User: The target is a bacterial GxxExxY protein: MSDLNVISGDIIKAAIEVHKELGPGLLESVYRKCLAKVLRDMGYEVDEEIYLPLTFRGSVVEENAYRIDLLVNKSVIVEVKSVGELKPLFSKQTGTYLKLMDLQLGLLINFNVSLLKDGIKRIVNNFEQ
The starting antibody Fv is: VH: QVQLQESGPGLVKPSQTLSLTCSFSGFSLSASEHAFGWIRQPSGKGLEWLAHIYWDDDKLYNPSLKSRLTISKDTSKNQVSLKITSVTAADTAVYFCAHSRYGNRFYKYWGQGTLVTVSS VL: DIQMTQSTSSLSASVGDRVTITCRASQSVLILLNWYQQKPGKAVKLLIYYSLVRRSGVPSRFSGSGSGTDYTLTISSLQQEDFATYFCQQGANQSLTFGQGTKLEIK

Computed backbone of the complex, before any changes:
């Protein structure tokens, strides 16, 4: 199993524990902070709320164009939602972040669900198994 | 897998035009996500960025050298080229080509470099 | 244009040491700061990009940090194969300017 698959499995385990303890219906920031804490307790590096500029043909057009919720072990993006329904735009945004960061794997996790597995989408960019 | 290889003349006389070619494999230049740069390194010195070409033929040049530089691509040959006119001894360096994707602001894959010496 | 300064041109260290290499930009580069390694006779290698992202296959002892104008590359426990020259490079404008390099040598 590749390192990315191990990391993503542990992220899913951590998200299940957060959801099991807190239940649905809280703010996204609550789930993001709790998920980050559980992952750090597992020994992972976790960077929160990374802002990226938008560049176009070598020029910065917008300084804070994108915000990545979590970067786990400098390698896996996690986007946290607490919404009634995941919109296709959220998956496209995660895919865009993967390209901008030249990363292969991301997880889109909606905590506002009764069973967390129904809130998880795996997003890939040129993923090598 | 992306592989890049530079080729050049080895030796060029002052005032001539230096022509470099970067050949690559693992993708087609007609694909819209690939871009290339040229970087040089004089002996014992640092890296100096020269030029960048995007998949849509948009180009960036080092402003201090811009009047002497031309970057181009040939999609039929899977090649990217650099020309430097009116060379002097200051243009003696190892020349690298490098690759980026999706408009990324870094170079992920690099060639091994080719030495060009400007000497009379 | 944006100038990139690596204030230390050469640094001596021993295997096992923690080493920090710094890079300063003449204006903010908005985390669009990359780190490269070059060994004699070897290709230039991207290590860290956008200040903090480790390229796949780069050992975990390498890490980057910083924002705005001040950036660092840290090697937490120096290995024999890490003796090389390290360059920073900014991507925040229409030039892709490199720092002058920091050579890391065996003490």
């Amino acid at each position: 199993m590749s390192d990315l698959n191990v990391i993503s499995g542990d992220i899913i385990k951590a998200a299940i524990e957060v959801h099991k303890e807190l239940g649905p219906g809280l703010l996204e920031s609550v789930y993001r902070k709790c998920l980050a804490k559980v992952l750090r307790d597992m020994g992972y590096e976790v960077d929160e709320e990374i802002y990226l500029p938008l560049t176009f043909r070598g020029s910065v057009v917008e300084e804070n164009a994108y915000r990545i919720d979590l970067l786990v072990n400098k390698s896996v993006i996690v986007e946290v939602k607490s919404v009634g329904e995941l919109k296709p735009l959220f998956s496209k945004q995660t895919g865009t972040y993967l390209k901008l960061m030249d990363l292969q794997l991301g997880l889109l996790i909606n905590f506002n669900v009764s069973l967390l597995k129904d809130g998880i989408k795996r997003i890939v960019n040129n993923f090598e198994q | 897998q992306v592989q890049l290889q530079e080729s050049g003349p080895g030796l060029v006389k002052p005032s001539q035009t230096l022509s470099l070619t970067c050949s690559f494999s693992g993708f087609s230049l007609s694909a819209s996500e690939h871009a290339f740069g040229w970087i040089r390194q004089p002996s014992g010195k640092g890296l100096e960025w020269l030029a960048h070409i995007y998949w849509d033929d948009d180009k960036l040049y080092n402003p201090s050298l811009k009047s002497r530089l031309t970057i181009s691509k040939d999609t039929s040959k899977n090649q990217v080229s650099l020309k430097i006119t009116s060379v002097t001894a200051a243009d003696t360096a190892v020349y690298f080509c490098a690759h980026s994707r999706y408009g990324n602001r870094f170079y992920k894959y690099w060639g091994q470099g080719t030495l060009v010496t400007v000497s009379s | 244009d944006i100038q990139m300064t690596q204030s230390t041109s050469s640094l001596s260290a021993s295997v096992g040491d923690r080493v920090t290499i710094t890079c300063r930009a003449s204006q903010s580069v908005l985390i669009l700061l990359n780190w490269y390694q070059q060994k004699p006779g070897k290709a230039v290698k991207l290590l860290i990009y956008y200040s903090l992202v480790r390229r796949s296959g780069v050992p975990s002892r390498f890490s980057g940090s910083g924002s705005g104008t001040d950036y660092t590359l840290t090697i937490s426990s120096l290995q024999q194969e890490d003796f090389a020259t390290y360059f920073c490079q900014q991507g925040a404008n229409q030039s892709l300017t490199f720092g002058q390099g920091t050579k890391l040598e065996i003490k």
Where is the site?

Model: The heavy chain meets target R57, G58, K99 and D102, while the light chain covers hydrophobic target residues including I50, L52, P53, V60 and M101. Numbering is sequential along each chain. Structures and outcomes alike are computed, not measured, with each effect drawn from comparing predicted interfaces.

User: Is light-chain L30Y/L52I with heavy-chain N104F likely to gain or lose affinity?

Model: Likely to lose it, so the starting design stays. Heavy-chain F104 presses against target K99, L100 and D102, which asparagine only grazed. Light-chain Y30 keeps the leucine's partners, and light-chain I52 reaches target L71 as well as I50. The added contact doesn't explain the loss, and no replacement can be singled out.

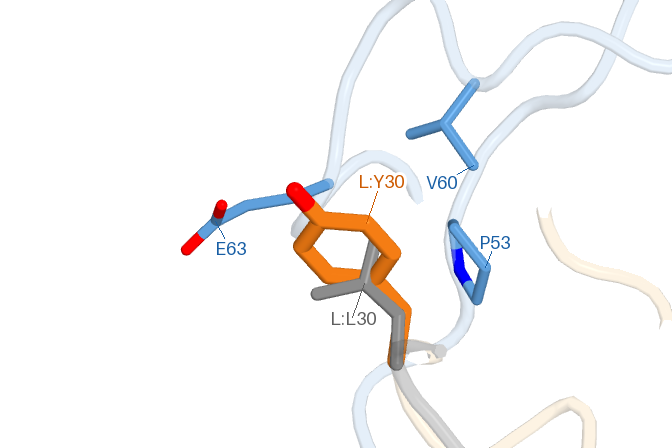
Light-chain L30Y, old side chain gray and new orange, with target P53, V60 and E63 in blue. Throughout, dashed lines are the polar contacts of just the one model drawn; the description keeps to bonds found in a majority of the models.

User: Is light-chain L30G a gain or a loss?

Model: Seemingly a large loss in predicted binding. The leucine lies against target P53, V60 and E63; with glycine, the antibody cannot be placed reliably. Removing the side chain probably costs hydrophobic contact and loosens CDR-L1.

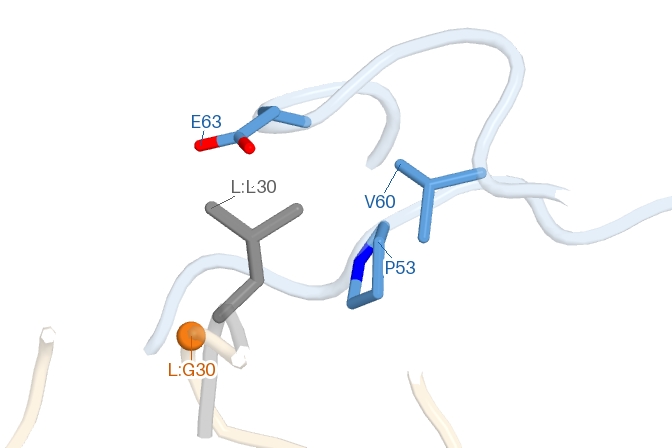
Light-chain L30G with target P53, V60 and E63.

User: Should I prioritize light-chain S95P?

Model: No, predicted binding falls. Neither residue consistently touches the target, but heavy-chain D56 loses its salt bridge to target R57, and light-chain Q94 its hydrogen bond to that residue's backbone. Proline may reshape CDR-L3.

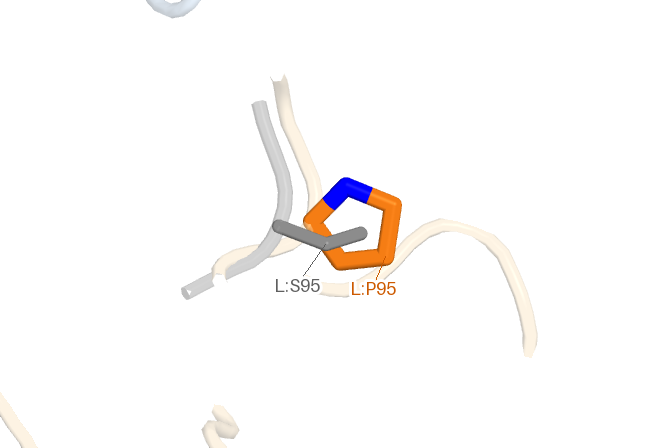
Light-chain S95P, with no target residue near enough to draw.

User: Assess light-chain V53L.

Model: Likely to gain affinity, making it the best design so far. This CDR-L2 position keeps target M101 and L103 and adds L71, suggesting that the longer leucine fills the hydrophobic patch better. Elsewhere, heavy-chain Y54 gains a hydrogen bond to the target G58 backbone, while light-chain R54 loses its salt bridge to target E45.

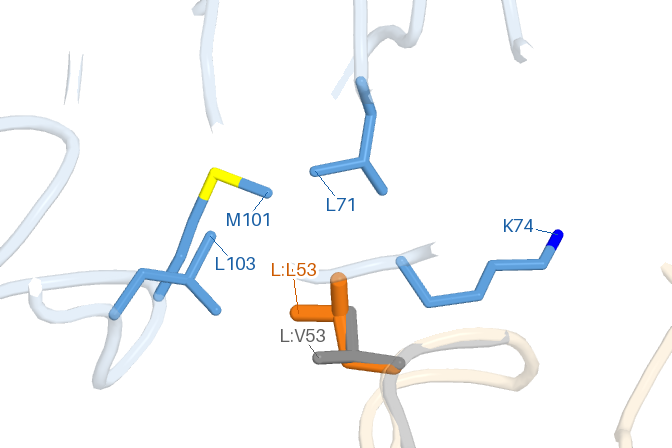
Light-chain V53L with target L71, K74, M101 and L103.

User: On that design, is light-chain N93L a gain or a loss?

Model: A predicted loss. Both side chains only brush target G58, but other contacts disappear, including the new hydrogen bond from heavy-chain Y54. The effect of this CDR-L3 replacement is probably indirect.

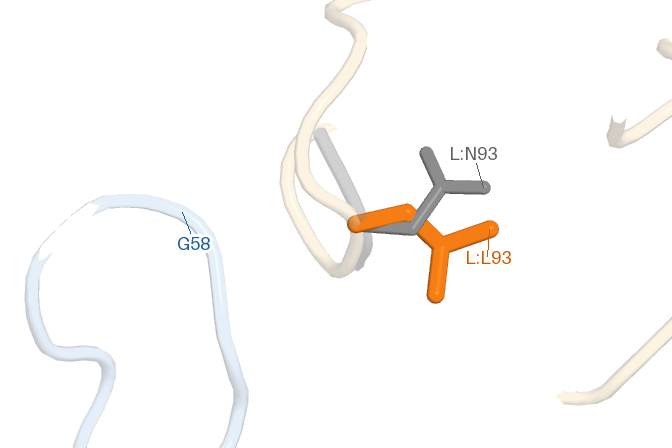
Light-chain N93L with target G58.

User: Does light-chain L32S deserve priority?

Model: No, predicted binding falls sharply. The CDR-L1 leucine rests on target P53, and serine leaves the complex without a dependable arrangement. A small polar side chain presumably cannot cover the proline's nonpolar ring.

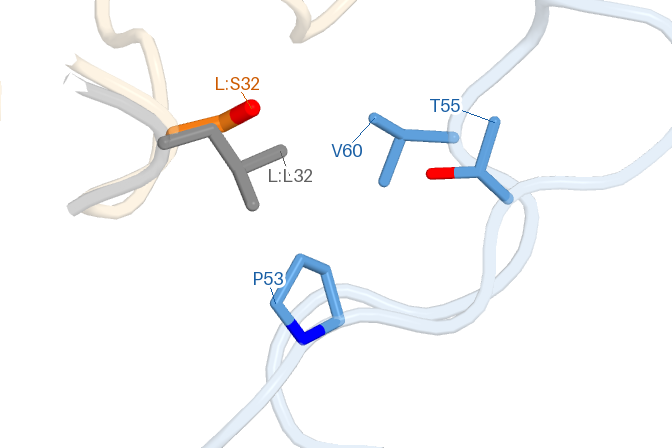
Light-chain L32S with target P53, T55 and V60.

User: Is light-chain A92W likely to gain or lose affinity?

Model: Likely to lose it. Alanine skims target G58 and V60, whereas tryptophan leans on V60 and E63. However, light-chain L30 loses target V60, and light-chain L53 loses target L71. The bulky ring may displace useful packing.

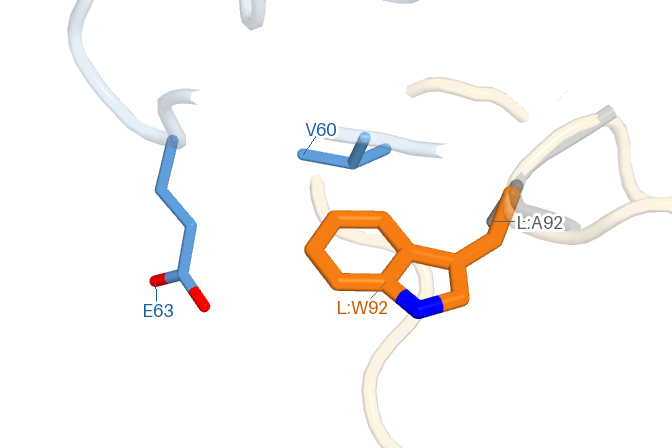
Light-chain A92W with target V60 and E63.

User: Is light-chain I31L a gain or a loss, in your view?

Model: Seemingly neither; the prediction is a wash, so isoleucine stays. Both isomers contact target L52, as suits their similar size and hydrophobicity, though heavy-chain Y54 loses its hydrogen bond.

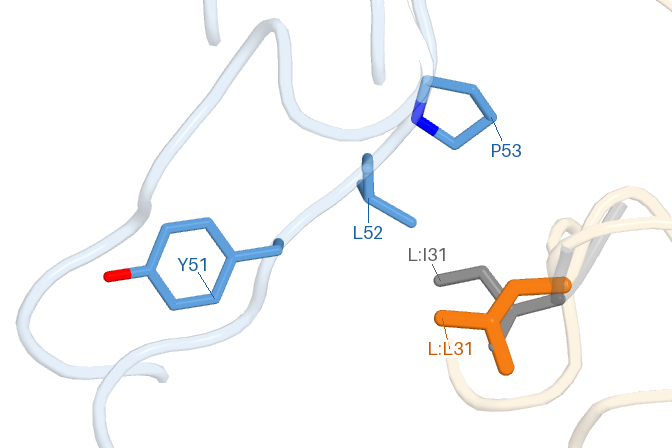
Light-chain I31L with target Y51, L52 and P53.

User: Should I prioritize heavy-chain D58A?

Model: Yes, predicted binding rises, and it joins light-chain V53L in the best design so far. This CDR-H2 position gives up a salt bridge to target R57 but still touches it. Heavy-chain D56 already pairs with that arginine, so a second carboxylate may not repay the cost of shedding water.

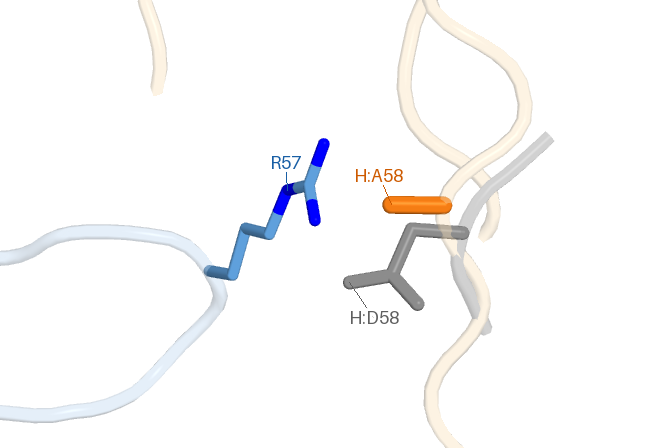
Heavy-chain D58A with target R57.

User: Assess light-chain L52F for this round.

Model: Likely to gain affinity, and it is carried forward. In the best design so far, the leucine only grazes target L71 and K74; phenylalanine settles against I50 and K74. Its broad ring plausibly spans the isoleucine and the lysine's hydrocarbon stem.

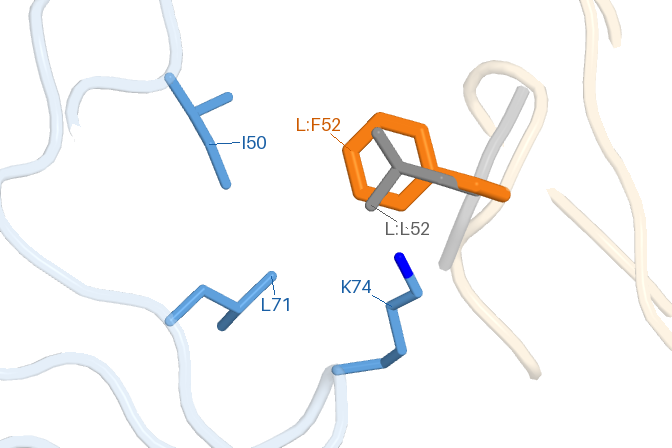
Light-chain L52F with target I50, L71 and K74.

User: Is light-chain N93S a gain or a loss?

Model: Neither, by the prediction, so asparagine stays. Serine makes the same glancing contact with target G58. Since leucine fares worse, this position may prefer small polar residues.

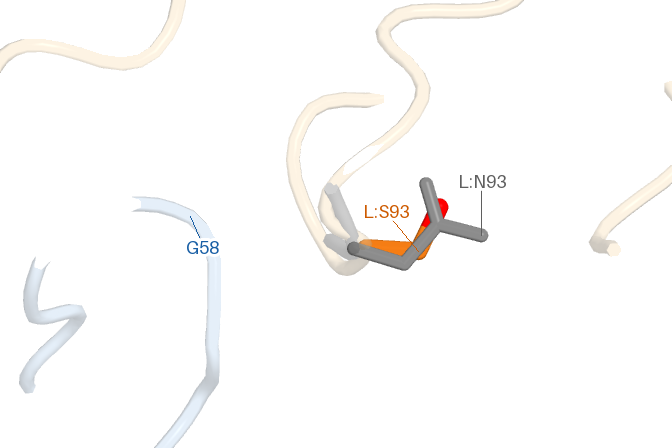
Light-chain N93S with target G58.

User: Should I prioritize light-chain F52D?

Model: No, predicted binding drops steeply. Aspartate forms a salt bridge with target K74 but surrenders the ring's packing against I50 and K74. A charge pair seems a poor substitute for nonpolar coverage here.

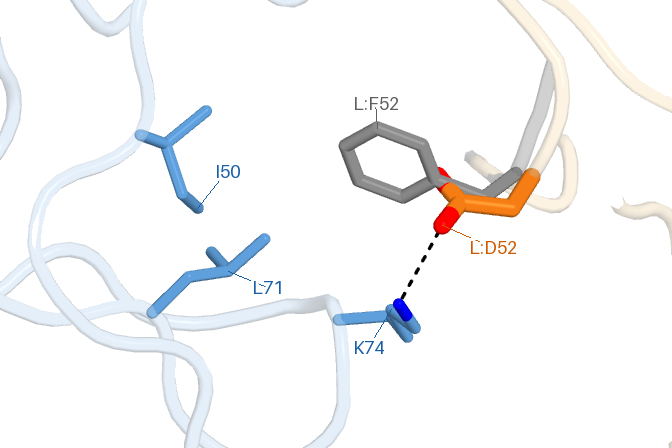
Light-chain F52D with target I50, L71 and K74.

User: Is heavy-chain R105L likely to gain or lose affinity?

Model: Likely neither; predicted affinity holds, and arginine stays. In CDR-H3, arginine contacts target T55 and G58, while leucine keeps only G58. Light-chain Y50 gains a hydrogen bond to the target L100 backbone. The positive charge appears dispensable.

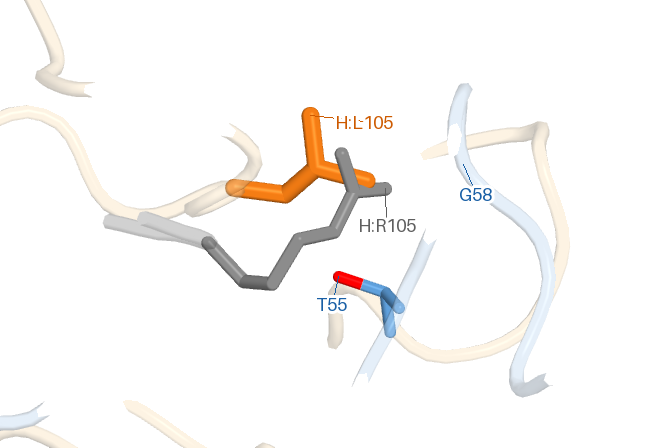
Heavy-chain R105L with target T55 and G58.

User: Is heavy-chain A58V/Y102V/R105P a gain or a loss?

Model: A predicted gain, and all three enter the best design so far. Heavy-chain V58 still touches target R57, heavy-chain V102 loses the tyrosine's contact with target K99, and heavy-chain P105 leaves target G58 and merely brushes T55. Target K99 now forms a salt bridge with heavy-chain E33 and lies against heavy-chain R101, despite the like charge. Light-chain F52 loses target I50. The rearrangement around the lysine may help, but no replacement is tested alone.

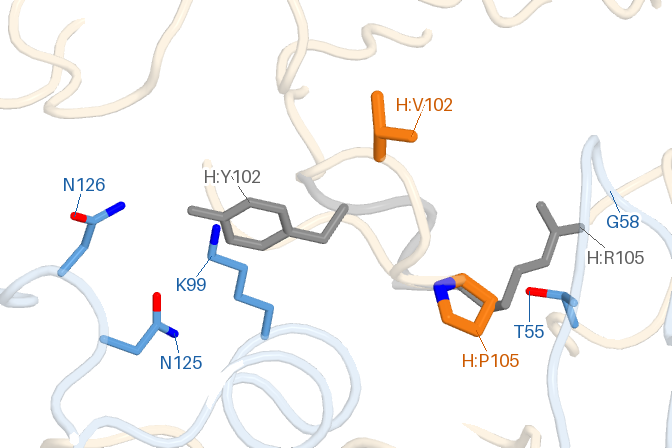
Heavy-chain Y102V/R105P with target T55, G58, K99, N125 and N126.

User: Should I prioritize heavy-chain Y54D/V58D/K108R?

Model: No, predicted binding falls a long way. Heavy-chain D54 loses the tyrosine's hold on target R57 and G58. Heavy-chain D58 regains its salt bridge to target R57, but heavy-chain D56 loses its own. Heavy-chain R108 keeps target D102 and adds F127. Losing the ring while crowding CDR-H2 with acids may be responsible, though the effects cannot be separated.

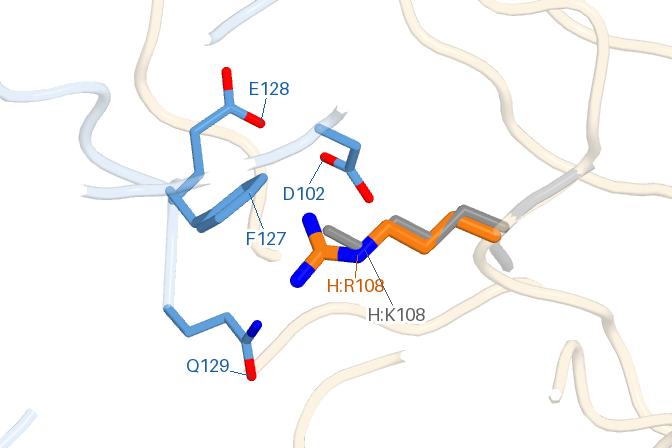
Heavy-chain K108R with target D102, F127, E128 and Q129.

User: Assess heavy-chain Y109F.

Model: Affinity is expected to hold, so tyrosine stays. Neither ring makes lasting contact with the target, so the hydroxyl probably matters little.

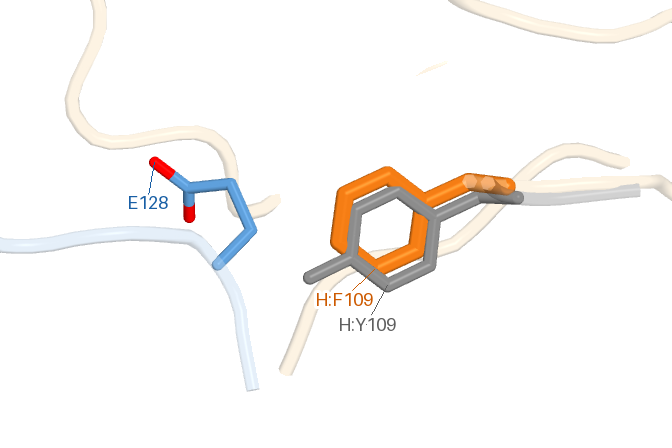
Heavy-chain Y109F with target E128.

User: Which design is best overall, and what does this target want?

Model: The best carries heavy-chain D58V/Y102V/R105P and light-chain L52F/V53L. It is predicted to bind far better than the start, with a confidently modelled interface: VH: QVQLQESGPGLVKPSQTLSLTCSFSGFSLSASEHAFGWIRQPSGKGLEWLAHIYWDDVKLYNPSLKSRLTISKDTSKNQVSLKITSVTAADTAVYFCAHSRVGNPFYKYWGQGTLVTVSS VL: DIQMTQSTSSLSASVGDRVTITCRASQSVLILLNWYQQKPGKAVKLLIYYSFLRRSGVPSRFSGSGSGTDYTLTISSLQQEDFATYFCQQGANQSLTFGQGTKLEIK

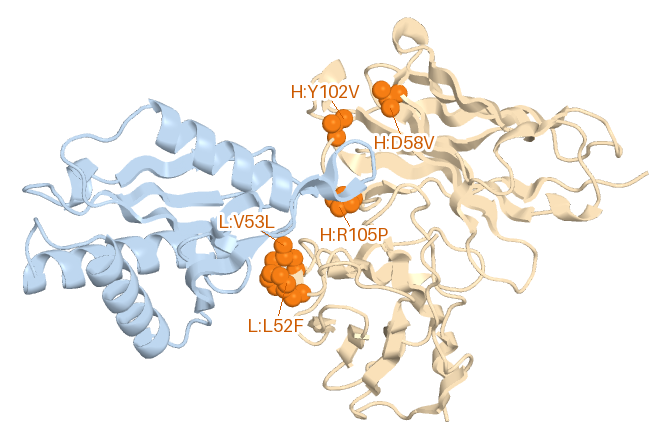
The whole final complex, target pale blue and binder pale orange, with side chains that differ from the start as orange spheres.

The predictions favor hydrophobic side chains at light-chain 30 to 32, covering target P53 and V60, with phenylalanine at light-chain 52 and leucine at 53 against target K74 and M101.

Around target R57 and G58, they favor the ring of heavy-chain Y54, the charge of heavy-chain D56, a small nonpolar residue at heavy-chain 58, and hydrogen bonds from light-chain Q94. Along target K99 to D102, heavy-chain E33 and K108 supply complementary charges, while heavy-chain N104 and light-chain Y49 and Y50 hydrogen-bond to the backbone.

They disfavor glycine at light-chain 30, serine at 32, aspartate at 52, tryptophan at 92, leucine at 93 and proline at 95, and possibly clustered acids in CDR-H2. They also argue against adding a salt bridge or a bulky ring at the expense of existing hydrophobic packing.